Client: How does a small protein grip a site that combines exposed strand backbone, greasy helical patches and scattered charges? My target is a phosphomevalonate dehydratase small subunit-like domain-containing protein from Planctomycetota.

Target sequence: MVKGRASGRALVCRAPFSFLGDVDMDTGEIIASGHERRGESIAGRVMIYPETKGSSSGCVVLMVLAKKGRQPAAIVLSKPADPNIVEGAIIAGVTLLCEPDEDLVASVPHGAVVEADAFEGLVRWLEPD

Starting minibinder: GRLSAGSYIEDGRLVYRVKRVDYKKQLPVVKKLFAETMETTDEFTEAELQAIRDKFDAAVAKF

Folding the sequences together gives this model.
């Protein structure tokens, strides 16, 4: 659980992400007005974004989603993982990676099928350019 | 595809190297946050909270 391997379609966000502010905790849908991915669900996705906006309440959103089976498959952060997202990932059973050697927000196409492997420290996708 | 210090090709797939979270270093802060979460949340029944505590303890034991 703390380490894991999971796959899904990449959900790539260029801005910091807030679970409390951006996501409907019942559905996993991104609902924040003006969010570039508004209308898409995080459920089962490999989320790729720069950092989580700090909030102790954000881990509760992940916990509620996990209870409903609507948690993301994995989270890949550009920056070091803050303790709040680590707390949430542990409880929700979400594979968590951070600090890729290359900017994955720029490199991974939104919607690409990817695997996040926290055992080996890798992200894989099928169709390199 | 393009190769860099942080990526390579494996079986036709582009693979990126990514760091793993150092859970052991984060653990003291994460335990404090977890205790606060368990005391303040109203989203779960007592039975669910106990299951969450057990899951947290099991996960932490593996660090």
């Amino acid at each position: 659980m703390v380490k894991g391997r999971a796959s899904g379609r990449a959900l790539v966000c260029r801005a910091p992400f807030s679970f409390l502010g951006d996501v409907d905790m019942d559905t996993g849908e991104i609902i924040a007005s003006g969010h570039e991915r508004r209308g898409e669900s995080i459920a089962g996705r490999v989320m790729i974004y720069p950092e989580t906006k700090g909030s102790s309440s954000g881990c509760v959103v992940l916990m509620v989603l996990a209870k409903k089976g609507r948690q993301p498959a994995a989270i890949v952060l550009s920056k070091p993982a803050d303790p709040n997202i680590v707390e949430g990932a542990i409880i929700a059973g979400v594979t968590l990676l951070c600090e890729p050697d290359e900017d994955l927000v720029a490199s991974v196409p939104h919607g690409a099928v990817v695997e996040a492997d926290a055992f080996e420290g890798l992200v894989r996708w099928l169709e390199p350019d | 595809g393009r190769l860099s210090a942080g990526s390579y090709i494996e079986d036709g797939r582009l693979v990126y190297r990514v760091k793993r979270v150092d859970y052991k270093k984060q653990l003291p802060v994460v335990k404090k946050l977890f205790a606060e979460t368990m005391e303040t949340t109203d989203e779960f029944t007592e039975a669910e909270l106990q299951a969450i505590r057990d899951k947290f303890d099991a996960a932490v034991a593996k660090f």

Consultant: It needs to satisfy backbone hydrogen bonds while burying nonpolar surface. Here, the binder's second strand pairs with the target's strand around Val123 and Trp125, and its two helices cover the target's Met63, Pro83, Ile90 and Ile91. All structures and outcomes here are computed, with no affinity measurements behind them.

Client: With that design as the reference, what does glutamine in place of the binder's Glu10 do?

Consultant: It ranks about the same. A salt bridge from the first strand to the target's Arg124 dwindles to a glancing contact, suggesting that this charge pair contributes little.

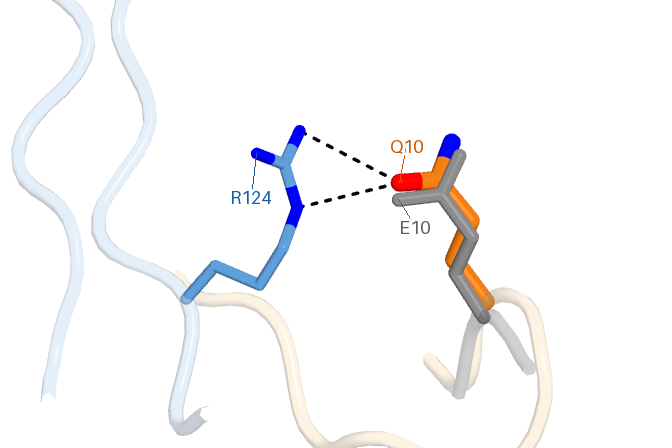
Glutamine in place of Glu10 near target Arg124, with the old side chain gray, the new orange and target residues blue. The close-ups each come from a single predicted structure, whose polar contacts are dashed; the description keeps to bonds found in a majority of the models.

Client: And alanine in place of Gly12?

Consultant: That is predicted to bind worse. This loop position, previously without a steady contact, now grazes the target's Leu126, and contacts shift along the hairpin. The turn may need glycine's backbone freedom.

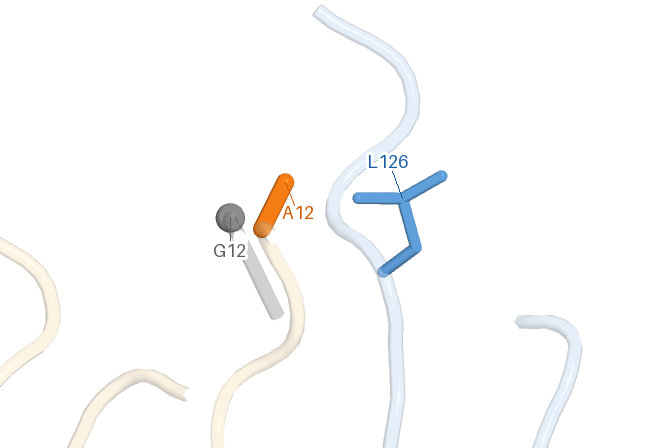
Alanine in place of Gly12, near target Leu126.

Client: What about methionine in place of Tyr16?

Consultant: The ranking holds level. Both residues keep the strand's backbone hydrogen bonding to the target's Val123. Methionine leaves the target's Ser107 and Val108 but stays on Leu104 and reaches Trp125, so a flexible nonpolar chain seems an adequate substitute.

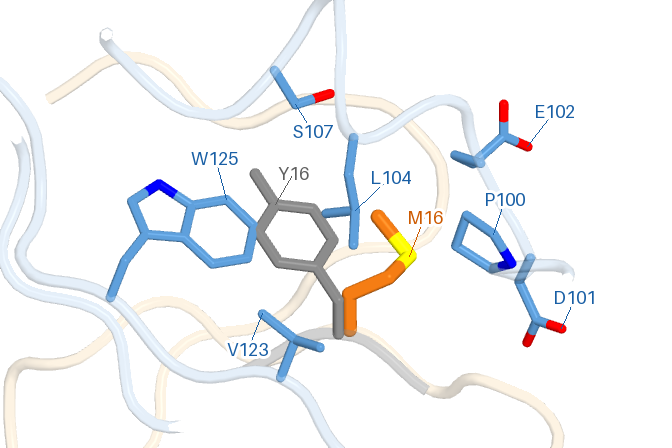
Methionine in place of Tyr16, among target residues including Leu104, Val123 and Trp125.

Client: Valine in place of Arg2?

Consultant: Predicted binding is essentially unchanged. Neither side chain on this terminal loop touches the target steadily.

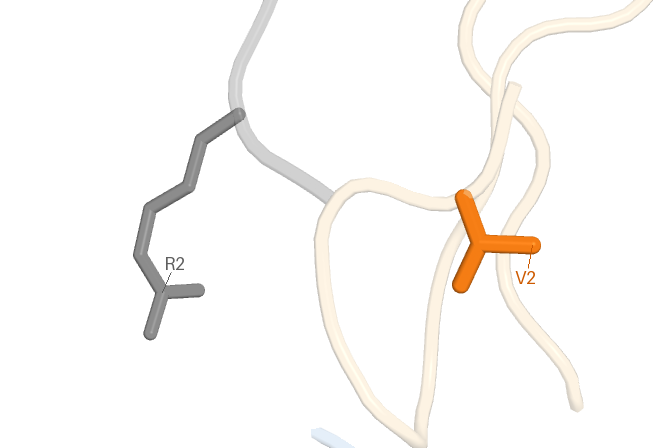
Valine in place of Arg2, with the old binder overlaid on the new pose and no target residue nearby.

Client: Next door, valine in place of Gly1?

Consultant: This ranks worse. Neither residue has a steady target contact, so the interface offers no explanation.

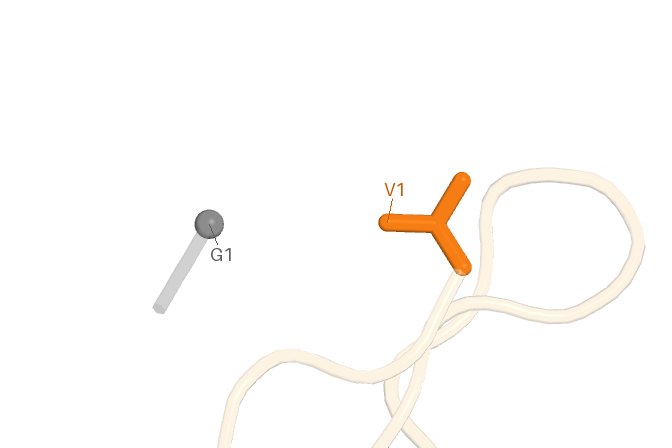
Valine in place of Gly1, with the old binder overlaid on the new pose and no target residue nearby.

Client: How does alanine in place of Val18 fare?

Consultant: It is predicted to bind better and becomes the reference. Sitting just past the second strand, alanine gives up the target's Cys98 and Val123 but keeps Leu97, Pro100 and the backbone bond to Gly121. The binder's Lys19 and Arg20 gain packing, so the smaller side chain may let this loop settle closer.

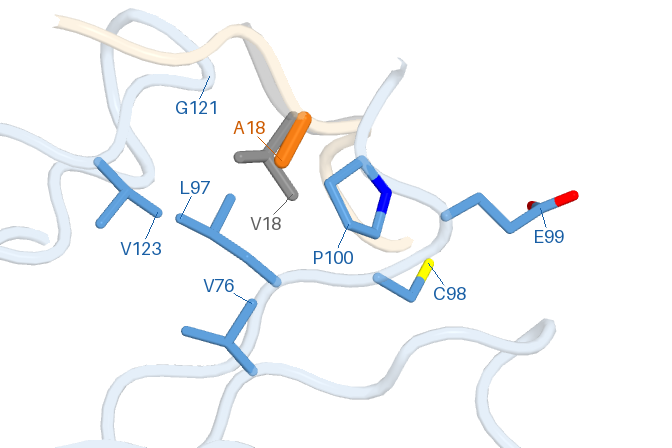
Alanine in place of Val18, with target residues including Leu97, Pro100 and Gly121.

Client: On that background, proline in place of Ala5?

Consultant: It ranks much the same. This loop position goes from no steady contact to brushing the target's Asp101, apparently too little to matter.

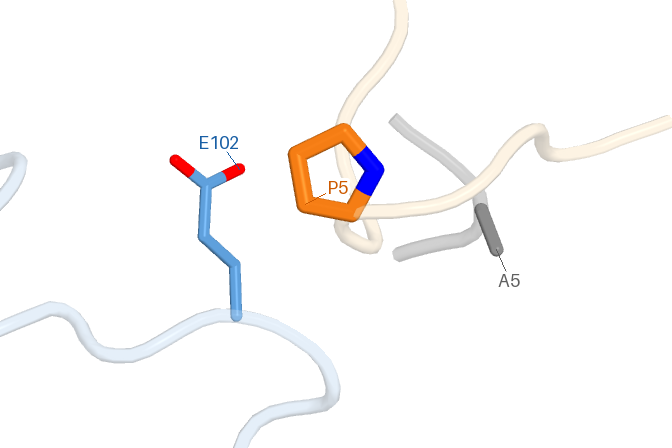
Proline in place of Ala5 near target Glu102, with the old binder overlaid on the new pose.

Client: Arginine in place of Leu14?

Consultant: The prediction hardly moves. Arginine keeps the strand's backbone bonding and packing with the target's Trp125 and adds a salt bridge to Glu127. Water may compete away most of that pair's benefit.

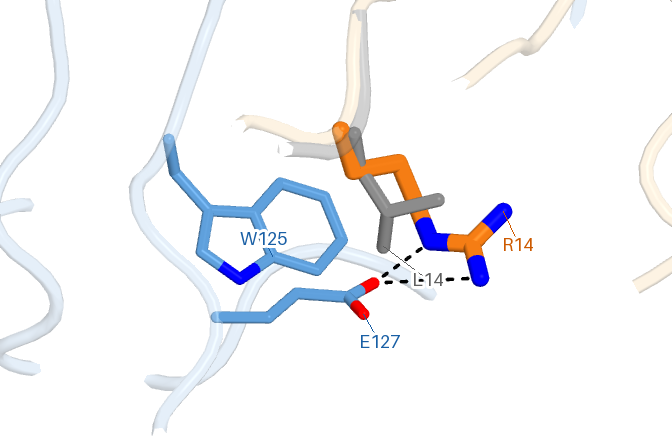
Arginine in place of Leu14, beside target Trp125 and Glu127.

Client: And isoleucine in place of Ala18?

Consultant: That step ranks far worse. Isoleucine touches more of the target, including Cys98, Leu122 and Val123, but the binder's Lys19 shifts its backbone bond from the target's Cys98 to Glu99. With alanine ahead of valine too, I infer that branched bulk crowds this loop.

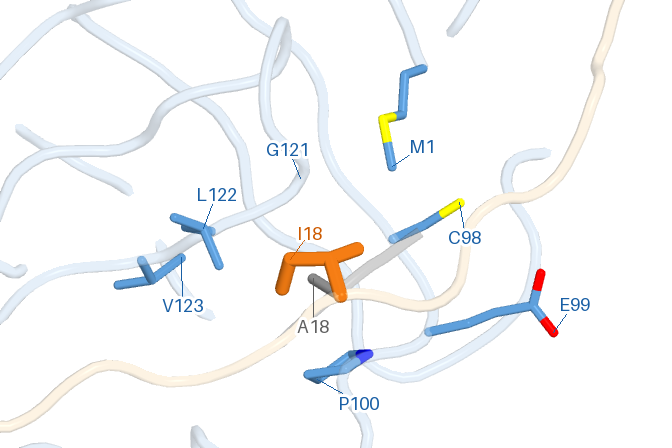
Isoleucine in place of Ala18, with target residues including Cys98, Glu99 and Val123.

Client: In the first helix, what about isoleucine in place of Thr37?

Consultant: Predicted binding is worse. Isoleucine stays on the target's Met63 and adds Ser56 and Val60, but lacks the hydroxyl that hydrogen-bonds to Glu87. The extra packing apparently cannot compensate for leaving that carboxylate without its threonine partner.

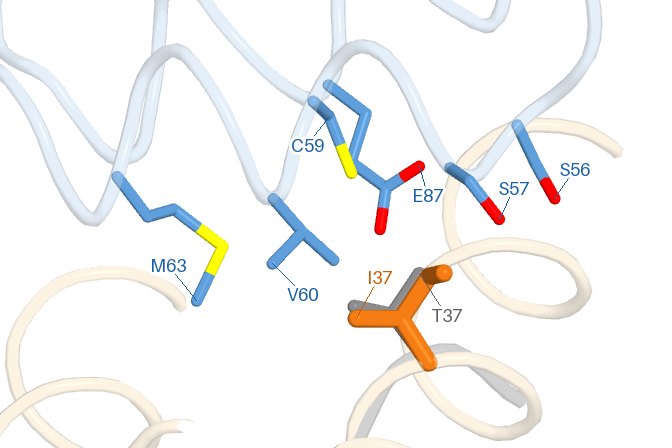
Isoleucine in place of Thr37, with target residues including Val60, Met63 and Glu87.

Client: Leucine in place of Phe63?

Consultant: This ranks better, and the reference now carries it along with Ala18. The binder's terminal residue stays against the target's Ile90 while trading Val2 for Lys3, and the binder's Phe34 gains a backbone hydrogen bond to the target's Glu87. The smaller side chain may seat the helices more comfortably, though some packing is lost elsewhere.

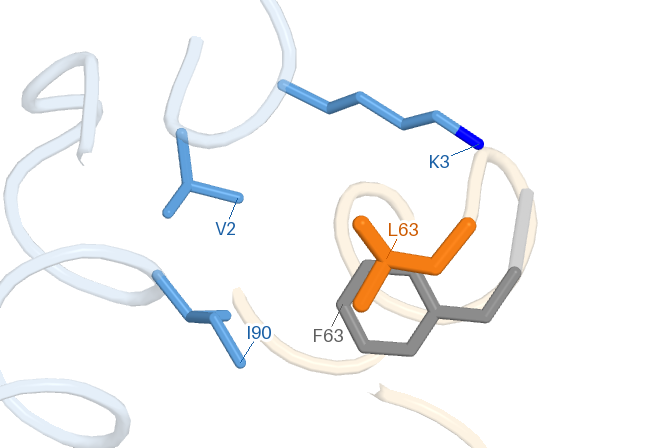
Leucine in place of Phe63, near target Val2, Lys3 and Ile90.

Client: What does histidine in place of Val30 do?

Consultant: It is predicted to bind far worse. Valine, in the first helix, nestles against the target's Pro83, Val86 and Glu87. Histidine hydrogen-bonds to Pro83's backbone but loses Glu87, and the binder's Tyr23, Gln26 and Leu33 lose contacts too. A larger polar ring probably disturbs this nonpolar seam.

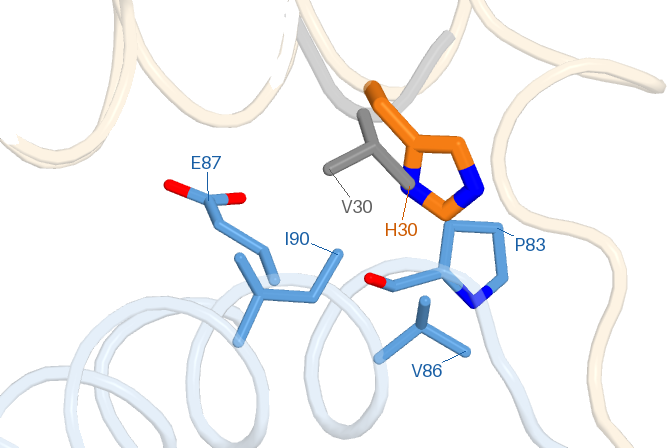
Histidine in place of Val30, among target Pro83, Val86, Glu87 and Ile90.

Client: Glutamine in place of Tyr16?

Consultant: It ranks worse. Glutamine leaves the target's Ser107 and Val108 and touches the same residues as the tolerated methionine, so its polar amide beside the target's Leu104 and Trp125 is a plausible cause. The binder's Arg13 also approaches the target's like-charged Arg124.

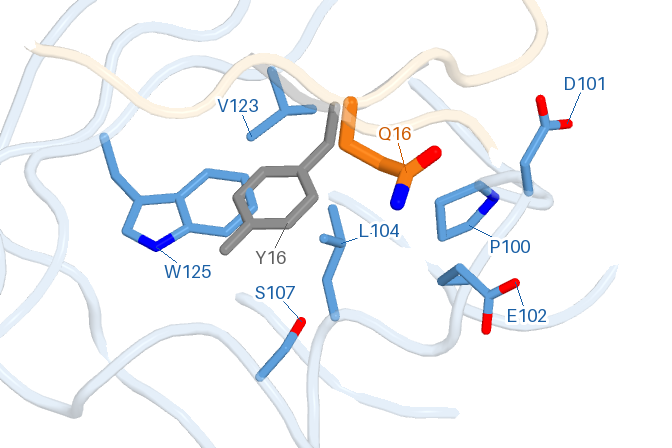
Glutamine in place of Tyr16, among target residues including Leu104, Val123 and Trp125.

Client: Lysine in place of Met38?

Consultant: The mutation ranks far worse. Methionine rests on the target's Met63 from the first helix, whereas lysine finds no steady partner, and the binder's Glu43 leaves the target's Val60. A charge likely suits this greasy patch poorly.

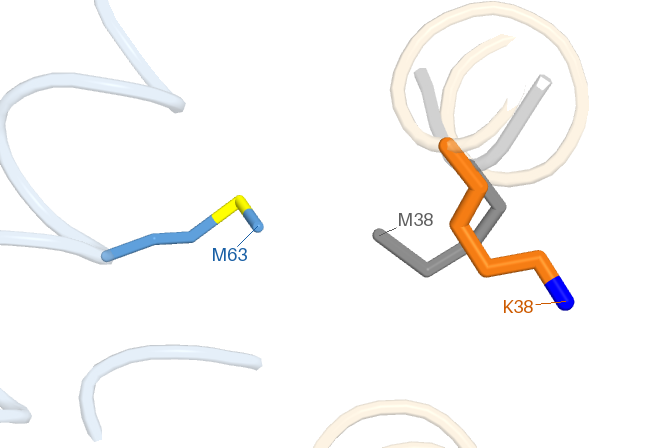
Lysine in place of Met38, near target Met63.

Client: Serine in place of Gly1?

Consultant: No real change is predicted. Like glycine, serine has no steady target contact, leaving it unclear why this terminus accepts serine more readily than valine.

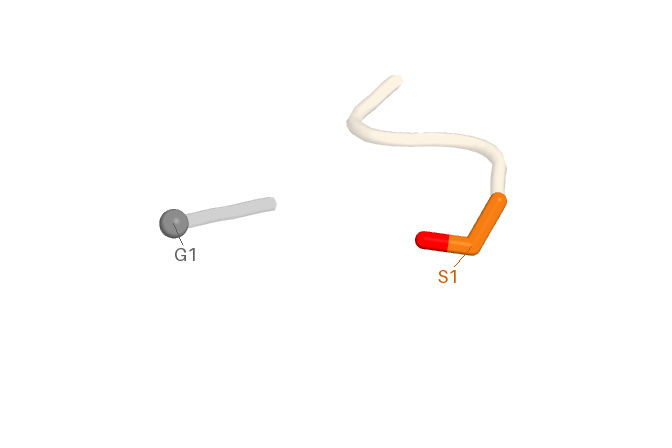
Serine in place of Gly1, with the old binder overlaid on the new pose and no target residue nearby.

Client: Leucine in place of Gln26?

Consultant: It ranks level with the reference. The first helix loses a hydrogen bond to the backbone of the target's Ala81, and leucine only skims Ala81, Pro83 and Val86. That bond appears dispensable.

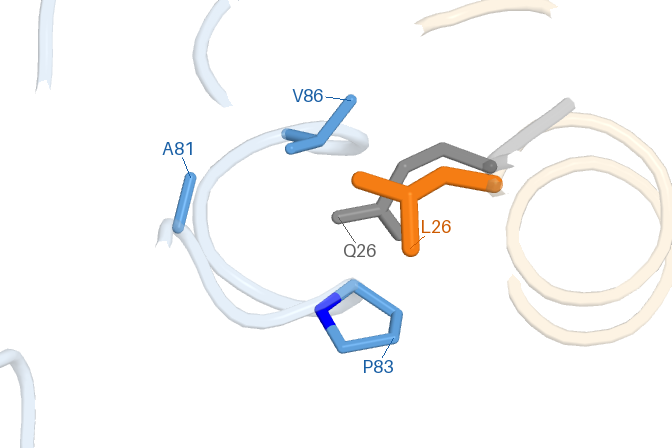
Leucine in place of Gln26, near target Ala81, Pro83 and Val86.

Client: In the second helix, leucine in place of Phe56?

Consultant: Predicted binding is far worse. Phenylalanine spans the target's Ile90 and Ile91, but leucine reaches only Ile91, and contacts rearrange along the binder's first helix. Leucine seems too small to fill this space.

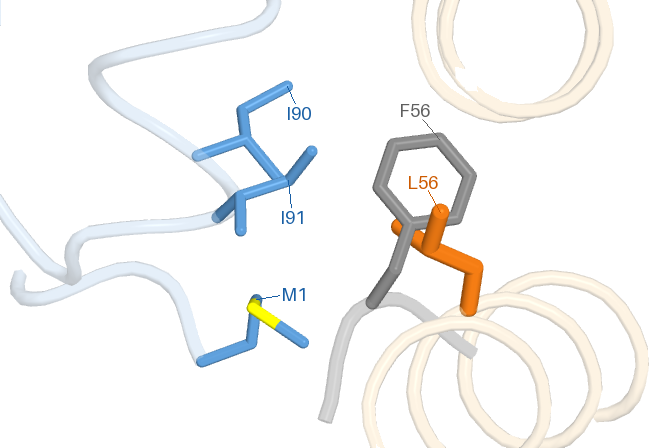
Leucine in place of Phe56, with target Met1, Ile90 and Ile91.

Client: And tryptophan in place of Phe56?

Consultant: That ranks about the same, so phenylalanine stays. Tryptophan covers the target's Ile90 and Ile91 and also touches Glu87, consistent with a preference for a broad aromatic face.

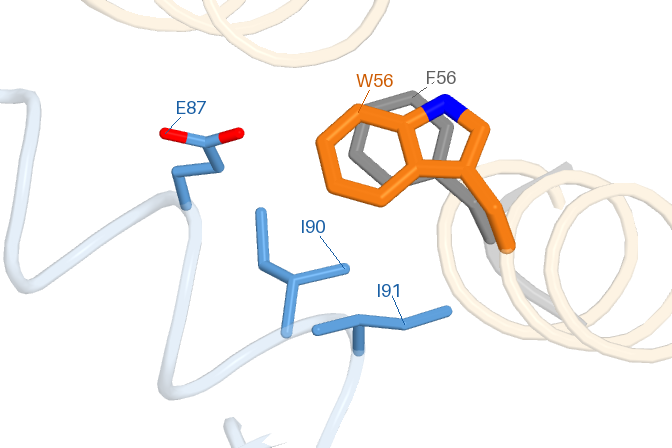
Tryptophan in place of Phe56, beside target Glu87, Ile90 and Ile91.

Client: Which design comes out best overall?

Consultant: The one with alanine in place of Val18 and leucine in place of Phe63. It ranks far better than the start, with a confidently predicted interface.

Final sequence: GRLSAGSYIEDGRLVYRAKRVDYKKQLPVVKKLFAETMETTDEFTEAELQAIRDKFDAAVAKL

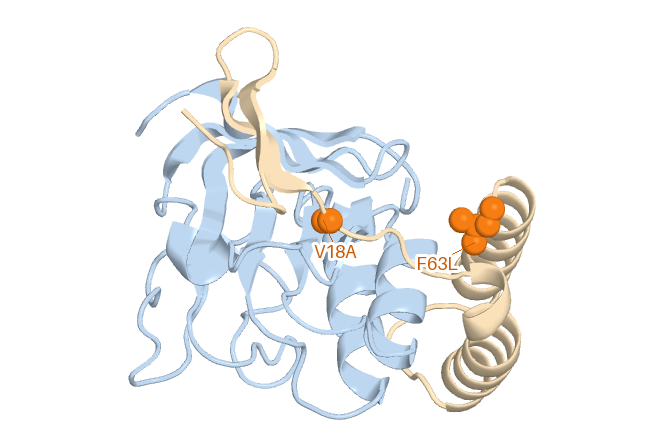
The final complex, with the target pale blue, the binder pale orange and the changed side chains as orange spheres.

Client: So what does this target want from a binder?

Consultant: The predictions favor a strand paired with the target's Val123 and Trp125, with tyrosine or methionine at binder position 16 and a small alanine at 18, beside the target's Leu97 and Pro100. On the binder's helices, they favor compact Val30 against the target's Pro83 and Val86, Thr37 bonded to its Glu87, nonpolar Met38 on its Met63, and an aromatic at 56 across its Ile90 and Ile91. Leucine is preferred to phenylalanine at the binder's tail, and glycine to alanine in its hairpin turn.

Peripheral salt bridges seem to matter little. The predictions argue against branched bulk at binder position 18, valine at 1, polar or charged replacements at 16, 30 and 38, losing the hydroxyl at 37, and shrinking the side chain at 56.